Student: The target is a PID domain-containing protein from Rhabditida, possibly just one domain of it: MQSSLLACNVAYIGSVDCESLTGSECVRRAVARTVEDTQRGLSRPVSVHFKVSSQGVTLTDNTRKVFFRRHFPVNTVIFAGMDPADRKFDNYCVIGFHDSCVRNARLFAIVARKPSSMENACHVFAEFEPEQPASAVVNFINKVLFANRRS

The starting design is a 66-residue minibinder: MPNVFAMDREELEDYLYDIMQPIMDAIRAEERAKHGSSGGYANPSPEEVKAAREIVERLVELIMAQ

Predicted starting complex, target first:
């Protein structure tokens, strides 16, 4: 029996390179950039399956139109947090749910080291399922990934 | 190397896409560097994604056929 697993669908908004930056400032900048890109029509959110376990985070693009699968091993996940500016992501349609739109969604992000690099990237998401709000996802990540790392 | 002939379709798809994703990401990163696009995180282009998906779908059909 495994009680250390969370899996849910969220909207993937985008990712930005953070160089060596991490923490809430990295999240703030990444959210601002990815939301702006979406507002300008330069990118569209896509439905992803977001899975967290003691091994890390796995993203699967439910549509396979933007990417396929990405794995973030637990040792590469540096930070997870809510948007410090508490922006709401509203009225943007998400690829993969037949024109379903994200409504009044809170935003969260993970900061992870890029493969074979000393640099970080920040990956931004919007909550989608009522039973799994952004705060619950972030709290679960912190509890599972950082608790294991501290022991 | 895992035995792909023992996988069901969903397992096989996940396995093949897990192989393809980092290859596509590396190719996209190299192409962006050549054209002076730096500092950004880039997903593959829609054309790259489509081509890779078709390859995986073809491989899945061949493997599942026997």

How does it sit?

Tutor: All structures and binding outcomes here come from computation, and none is a measurement. The binder lays two helices and their connecting loop against the target. Residues from both helices surround Phe68, in a target loop. Along the first helix, the binder's Glu13, Asp14, Asp18 and Asp25 form salt bridges with the target's Arg64, Arg69 and Arg70, while the connecting loop reaches the target's strands around Ser15 and His123. Each mutant is compared with the parent, the best design so far.

Student: What happens if we change the binder's asparagine 43 to proline?

Tutor: This loop residue packs on the target's Val66 and hydrogen-bonds to its Arg70. Predicted affinity falls sharply, and no reliable pose emerges. Proline cannot make that side-chain bond, and its ring may also distort the loop.

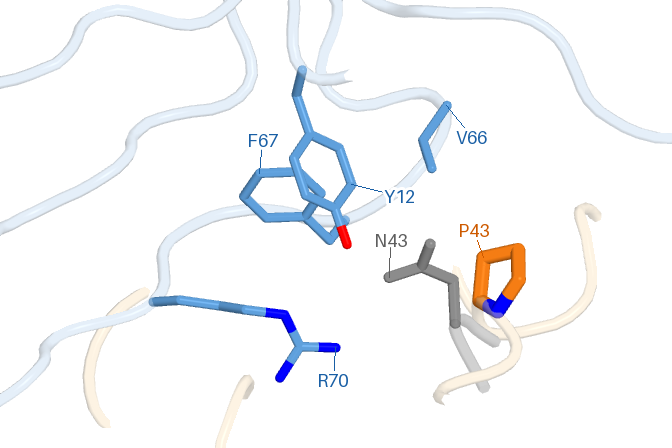
Asparagine 43 to proline near the target's Tyr12, Val66, Phe67 and Arg70, with the old side chain gray, the new one orange and target residues blue. Here and below, any dashes link polar atoms that lie close in one sampled model; the discussion ignores those that don't recur across predictions.

Student: And serine 37 to isoleucine, in the same loop?

Tutor: The serine has no lasting contact with the target. The mutant ranks higher and becomes the parent. Isoleucine makes no steady contact either, but the backbone of the binder's Gly40 gains a hydrogen bond to the target's Asp17. The branched side chain may favor a loop shape that permits this bond.

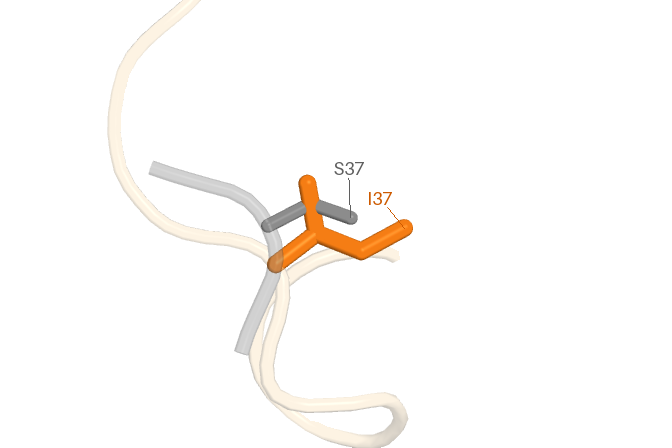
Serine 37 to isoleucine, with no target residue close enough to draw.

Student: What about proline 44 to phenylalanine?

Tutor: This loop proline only grazes the target's Val66 and Arg70. The substitution is predicted to be very damaging, leaving the binder's placement uncertain. Proline probably matters for the shape it gives the chain, though phenylalanine's bulk could also interfere.

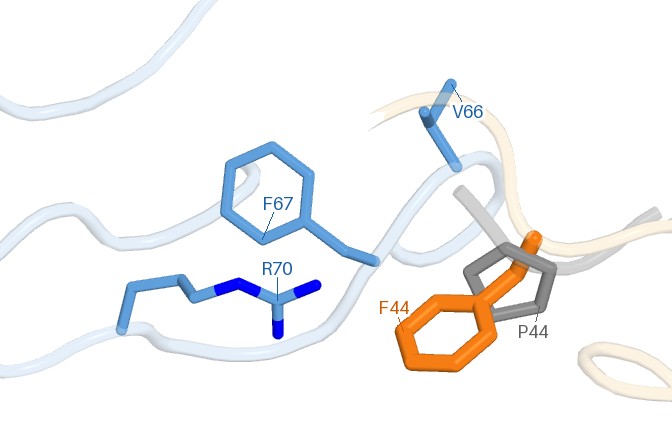
Proline 44 to phenylalanine beside the target's Val66, Phe67 and Arg70.

Student: In the first helix, how does aspartate 18 to tryptophan fare?

Tutor: The aspartate lies against the target's Arg69 and His71, forming a salt bridge with the arginine and a hydrogen bond with the histidine. Tryptophan is expected to hurt badly, and the complex cannot be modelled with confidence. Losing the carboxylate that serves both partners is a likely cause.

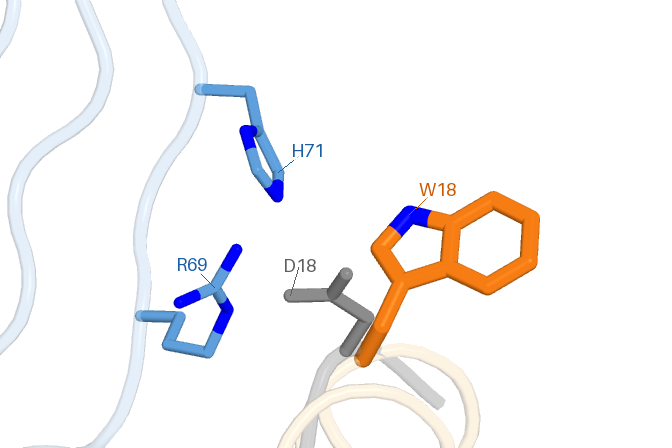
Aspartate 18 to tryptophan, laid onto the parent's pose, with the target's Arg69 and His71.

Student: One helical turn earlier, what does aspartate 14 to alanine do?

Tutor: This aspartate also packs against the target's Arg69 and pairs with its charge. Predicted affinity falls. Alanine keeps the packing, and the binder's Arg53 gains contact with the target's Arg64, but the salt bridge is gone. That suggests the charge itself is useful here.

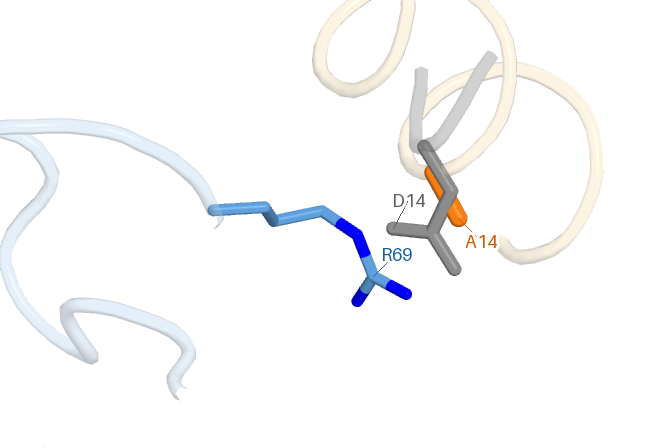
Aspartate 14 to alanine beside the target's Arg69.

Student: Suppose we change methionine 24 to leucine.

Tutor: The methionine, in the first helix, rests on the target's Phe68. Leucine is predicted to be advantageous, and it joins Ile37 in the parent. It touches the same ring, so the contacts alone don't explain the gain. Leucine favors helices and is less flexible than methionine, which may make the packing less costly.

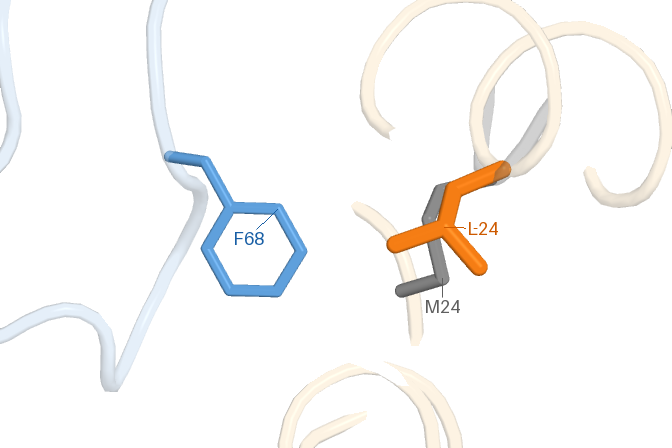
Methionine 24 to leucine against the target's Phe68.

Student: Back in the loop, what about glycine 39 to serine?

Tutor: The glycine just brushes the target's Asp17. Serine is predicted to be tolerated, ranking about level, so the parent keeps glycine. The contact remains equally faint, with no new bond to show for the hydroxyl.

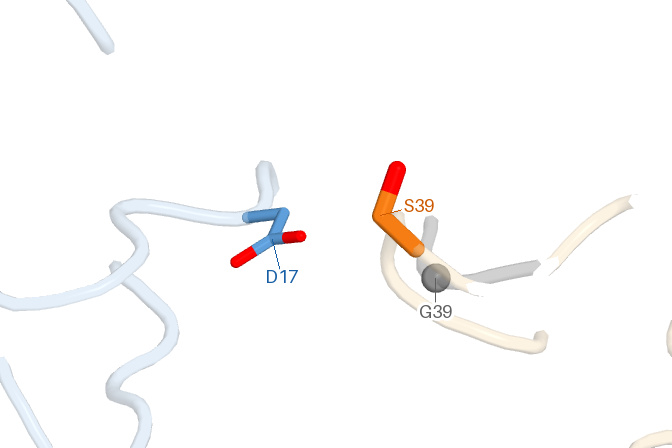
Glycine 39 to serine near the target's Asp17.

Student: How about alanine 26 to glutamate together with glutamate 48 to histidine?

Tutor: These sit in the first and second helices, respectively, and neither steadily touches the target. Predicted affinity rises, and both substitutions are carried forward. The new side chains also make no steady target contact. Elsewhere, the binder's Val49 gains packing on the target's Val66, while the binder's Gln21 loses packing on the target's Arg70. A small shift of the helices might be responsible, but neither substitution can be credited alone.

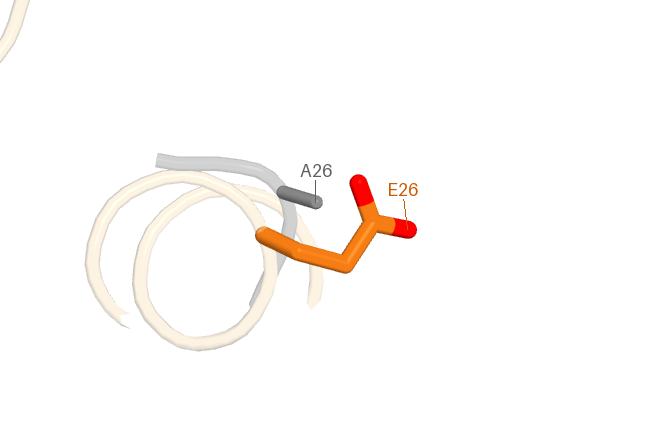
Alanine 26 to glutamate, with no target residue near enough to be shown.

Student: What comes of changing the binder's tyrosine 17 to glutamine?

Tutor: In the parent, this first-helix ring packs on the target's Arg64, Phe68 and Arg69. The mutant ranks lower. Glutamine still touches Arg64 and Phe68 and adds a hydrogen bond to Arg64. The binder's Asp14 gains a salt bridge to that arginine and a backbone hydrogen bond involving the target's Arg69, but the binder's Asp18 loses its packing on the target's Arg69 and His71. The new polar bonds apparently cannot replace a broad aromatic face and the packing it supports.

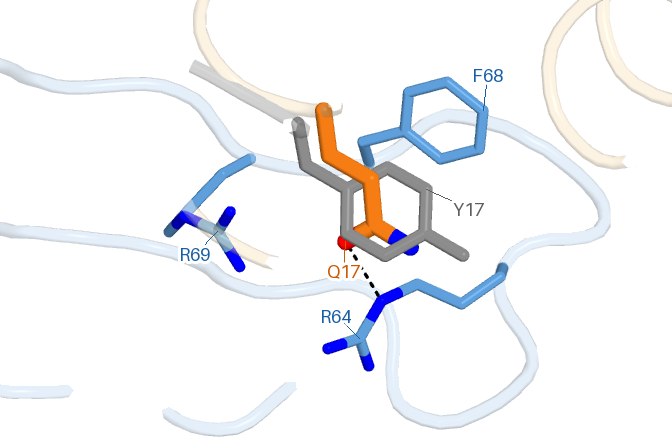
Tyrosine 17 to glutamine among the target's Arg64, Phe68 and Arg69.

Student: And glycine 39 to alanine?

Tutor: Again we start from a loop glycine at the fringe of the target's Asp17. Alanine is expected to hurt. It touches that aspartate just as lightly, so the contacts offer no explanation. Since serine is tolerated, a simple lack of room is unlikely.

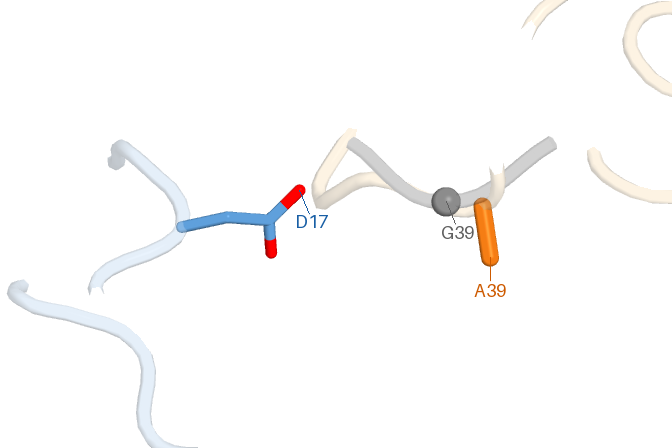
Glycine 39 to alanine near the target's Asp17.

Student: In the second helix, what does valine 49 to tryptophan do?

Tutor: The valine nestles against the target's Lys65, Val66 and Phe68. Predicted affinity falls steeply, and there is no trustworthy pose. The valine seems to fill a snug space, where tryptophan's double ring would push the partners apart.

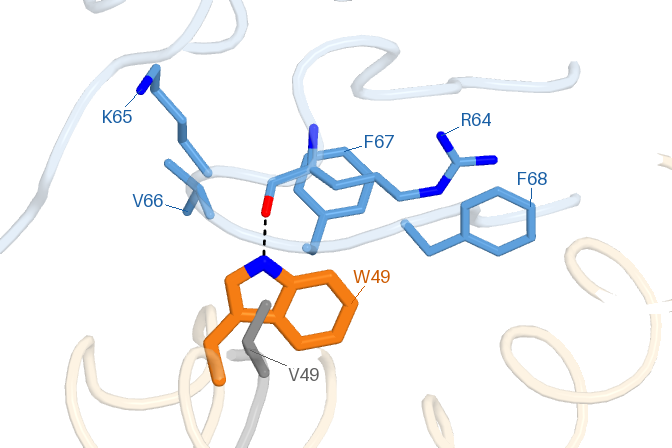
Valine 49 to tryptophan beside the target's loop from Arg64 to Phe68.

Student: What if we change arginine 53 to glutamate in that helix?

Tutor: The arginine packs on the target's Arg64 and Phe68 and hydrogen-bonds to the backbone of Arg64. The mutant ranks far lower. Glutamate retains the packing and forms a salt bridge with the target's Arg64, which also gains a hydrogen bond from the binder's Tyr17. But the backbone bond disappears, as does packing of the binder's Asp18 on the target's Arg69 and the binder's Val49 on the target's Val66. Arginine can donate to a backbone carbonyl and glutamate cannot, which may matter more here than pairing opposite charges.

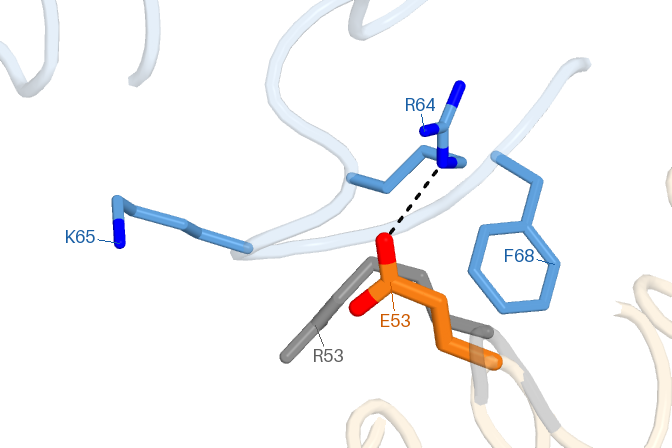
Arginine 53 to glutamate with the target's Arg64, Lys65 and Phe68.

Student: How does aspartate 18 to serine fare alongside leucine 24 to isoleucine?

Tutor: In the first helix, the aspartate bonds with the target's Arg69 and His71, and the leucine lies on its Phe68. Together the substitutions are predicted to be severely damaging. Isoleucine still packs on Phe68, but serine has no steady target contact, and the binder's Asn43 loses its hydrogen bond to the target's Arg70. The missing carboxylate is the likelier cause, though isoleucine's share cannot be separated out.

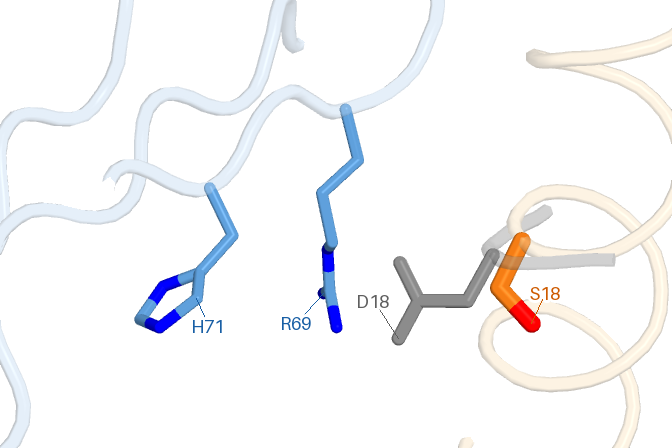
Aspartate 18 to serine near the target's Arg69 and His71.

Student: What about aspartate 18 to threonine on its own?

Tutor: This replaces the same charged partner of the target's Arg69 and His71. The fall in predicted affinity is large. Threonine only skims Arg69 and makes neither bond, although the binder's Gln21 regains packing on the target's Arg70. Being small and polar does not seem sufficient here.

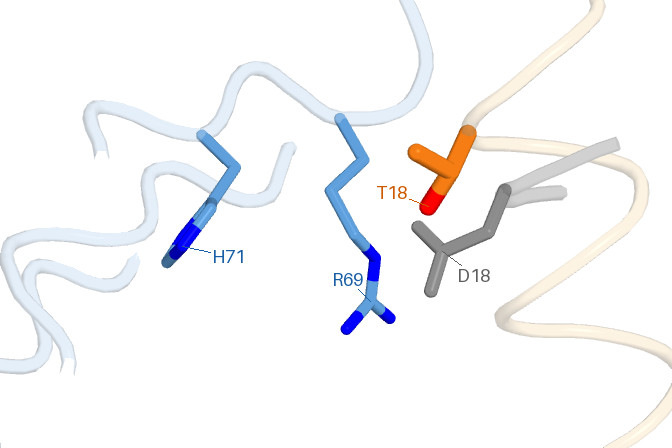
Aspartate 18 to threonine near the target's Arg69 and His71.

Student: And aspartate 18 to phenylalanine?

Tutor: An aromatic ring takes the place of the carboxylate held between the target's Arg69 and His71. This mutant also ranks much lower. The ring hardly meets His71, and added packing of the binder's Gln21 on the target's Phe67 and Arg70 does not compensate. Large or small, each replacement tried here lacks the negative charge, which probably explains their shared outcome.

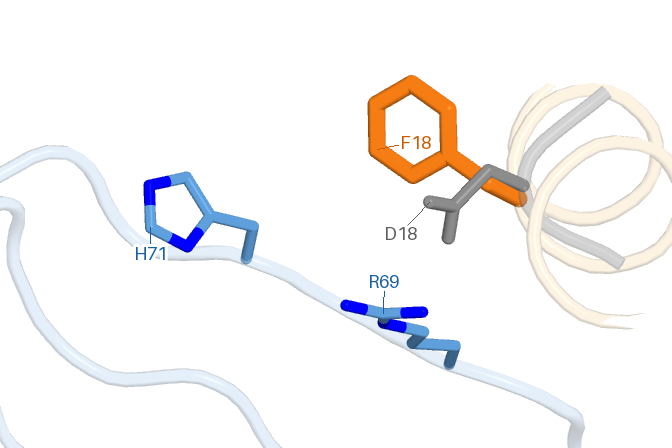
Aspartate 18 to phenylalanine near the target's Arg69 and His71.

Student: What happens with glutamate 13 to lysine plus glutamine 21 to lysine?

Tutor: Both are in the first helix. In this parent the glutamate is only marginally in contact with the target's Arg64, while the glutamine hydrogen-bonds to the backbone of the target's Phe68 and Arg69. The pair is expected to hurt greatly, and no dependable pose is found. Added positive charge may be repelled by the arginines, and lysine cannot both donate and accept hydrogen bonds as an amide does. Either substitution could be responsible, or both.

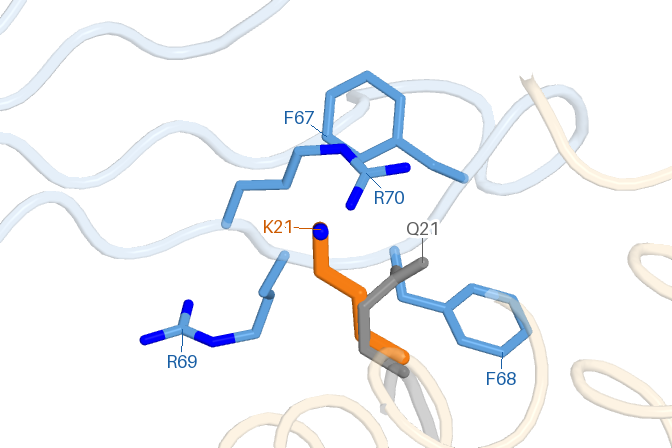
Glutamine 21 to lysine, laid onto the parent's pose, with the target's Phe67, Phe68, Arg69 and Arg70.

Student: What does tyrosine 41 to isoleucine do?

Tutor: This loop tyrosine packs on the target's Ser15 and His123 and hydrogen-bonds to its Arg70. Predicted affinity falls. Isoleucine touches the target's Ser15 and Val16 but loses both His123 and the bond to Arg70. The site appears to favor tyrosine's reach and hydroxyl over a shorter, purely hydrophobic group.

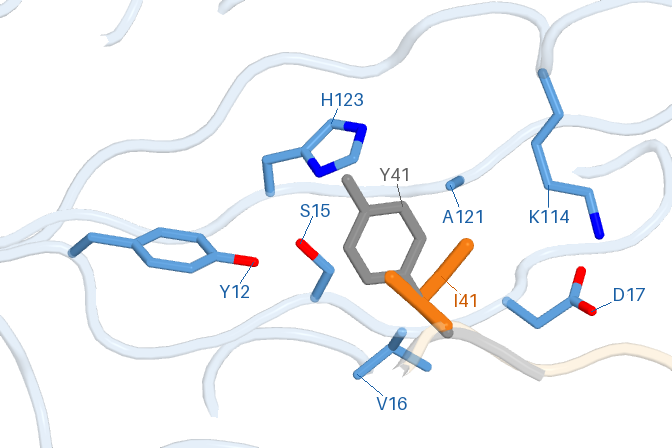
Tyrosine 41 to isoleucine, with nearby target residues including Ser15, Val16 and His123.

Student: And alanine 52 to asparagine?

Tutor: The alanine's methyl group, on the second helix, sits against the target's Phe68. Asparagine is predicted to be highly damaging, and the binder has no convincing placement. A larger, polar group probably fits poorly against the ring, and asparagine is also less suited to helices.

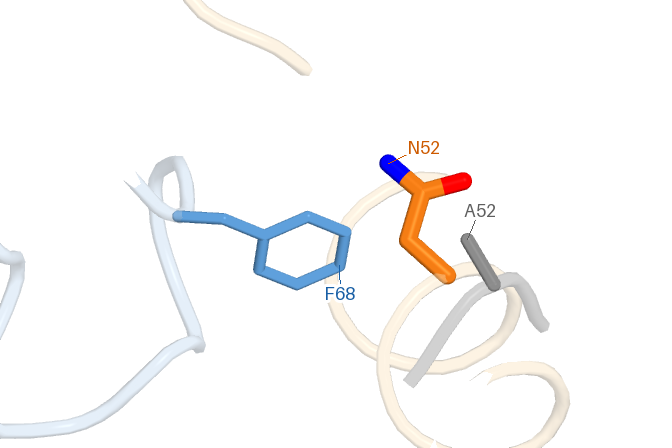
Alanine 52 to asparagine, laid onto the parent's pose, beside the target's Phe68.

Student: Which design comes out best overall?

Tutor: The one carrying methionine 24 to leucine, alanine 26 to glutamate, serine 37 to isoleucine and glutamate 48 to histidine. It ranks far higher than the start, and its interface is predicted with confidence: MPNVFAMDREELEDYLYDIMQPILDEIRAEERAKHGISGGYANPSPEHVKAAREIVERLVELIMAQ

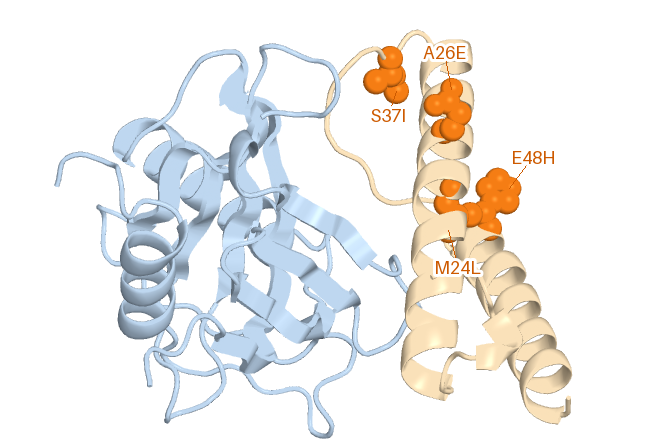
The final complex, with the target pale blue, the binder pale orange and side chains that differ from the start as orange spheres.

Student: So what does this target want from a binder?

Tutor: The predictions favor close packing around the target's Phe68. The binder supplies an aromatic Tyr17, hydrophobic Met20 and Leu24, and compact Val49 and Ala52.

They also favor acids facing the target's basic strand: the binder's Asp18 for Arg69 and His71, and its Asp14 for Arg69. The binder's Asp25 pairs with the target's Arg70, though that position is untested. Hydrogen bonds from the binder's Gln21 and Arg53 hold the target's backbone, and its Tyr41 and Asn43 both engage the target's Arg70. In the binder's loop, Pro44 and Ile37 seem to help through shape, with glycine or serine preferred to alanine at 39.

On the binder, the predictions argue against removing the acids at 14 and 18, adding bulk at 49 or a larger polar group at 52, and placing lysines at 13 and 21 together. They also disfavor trading the tyrosines' packing or Arg53's backbone bond for new contacts, even an appealing salt bridge.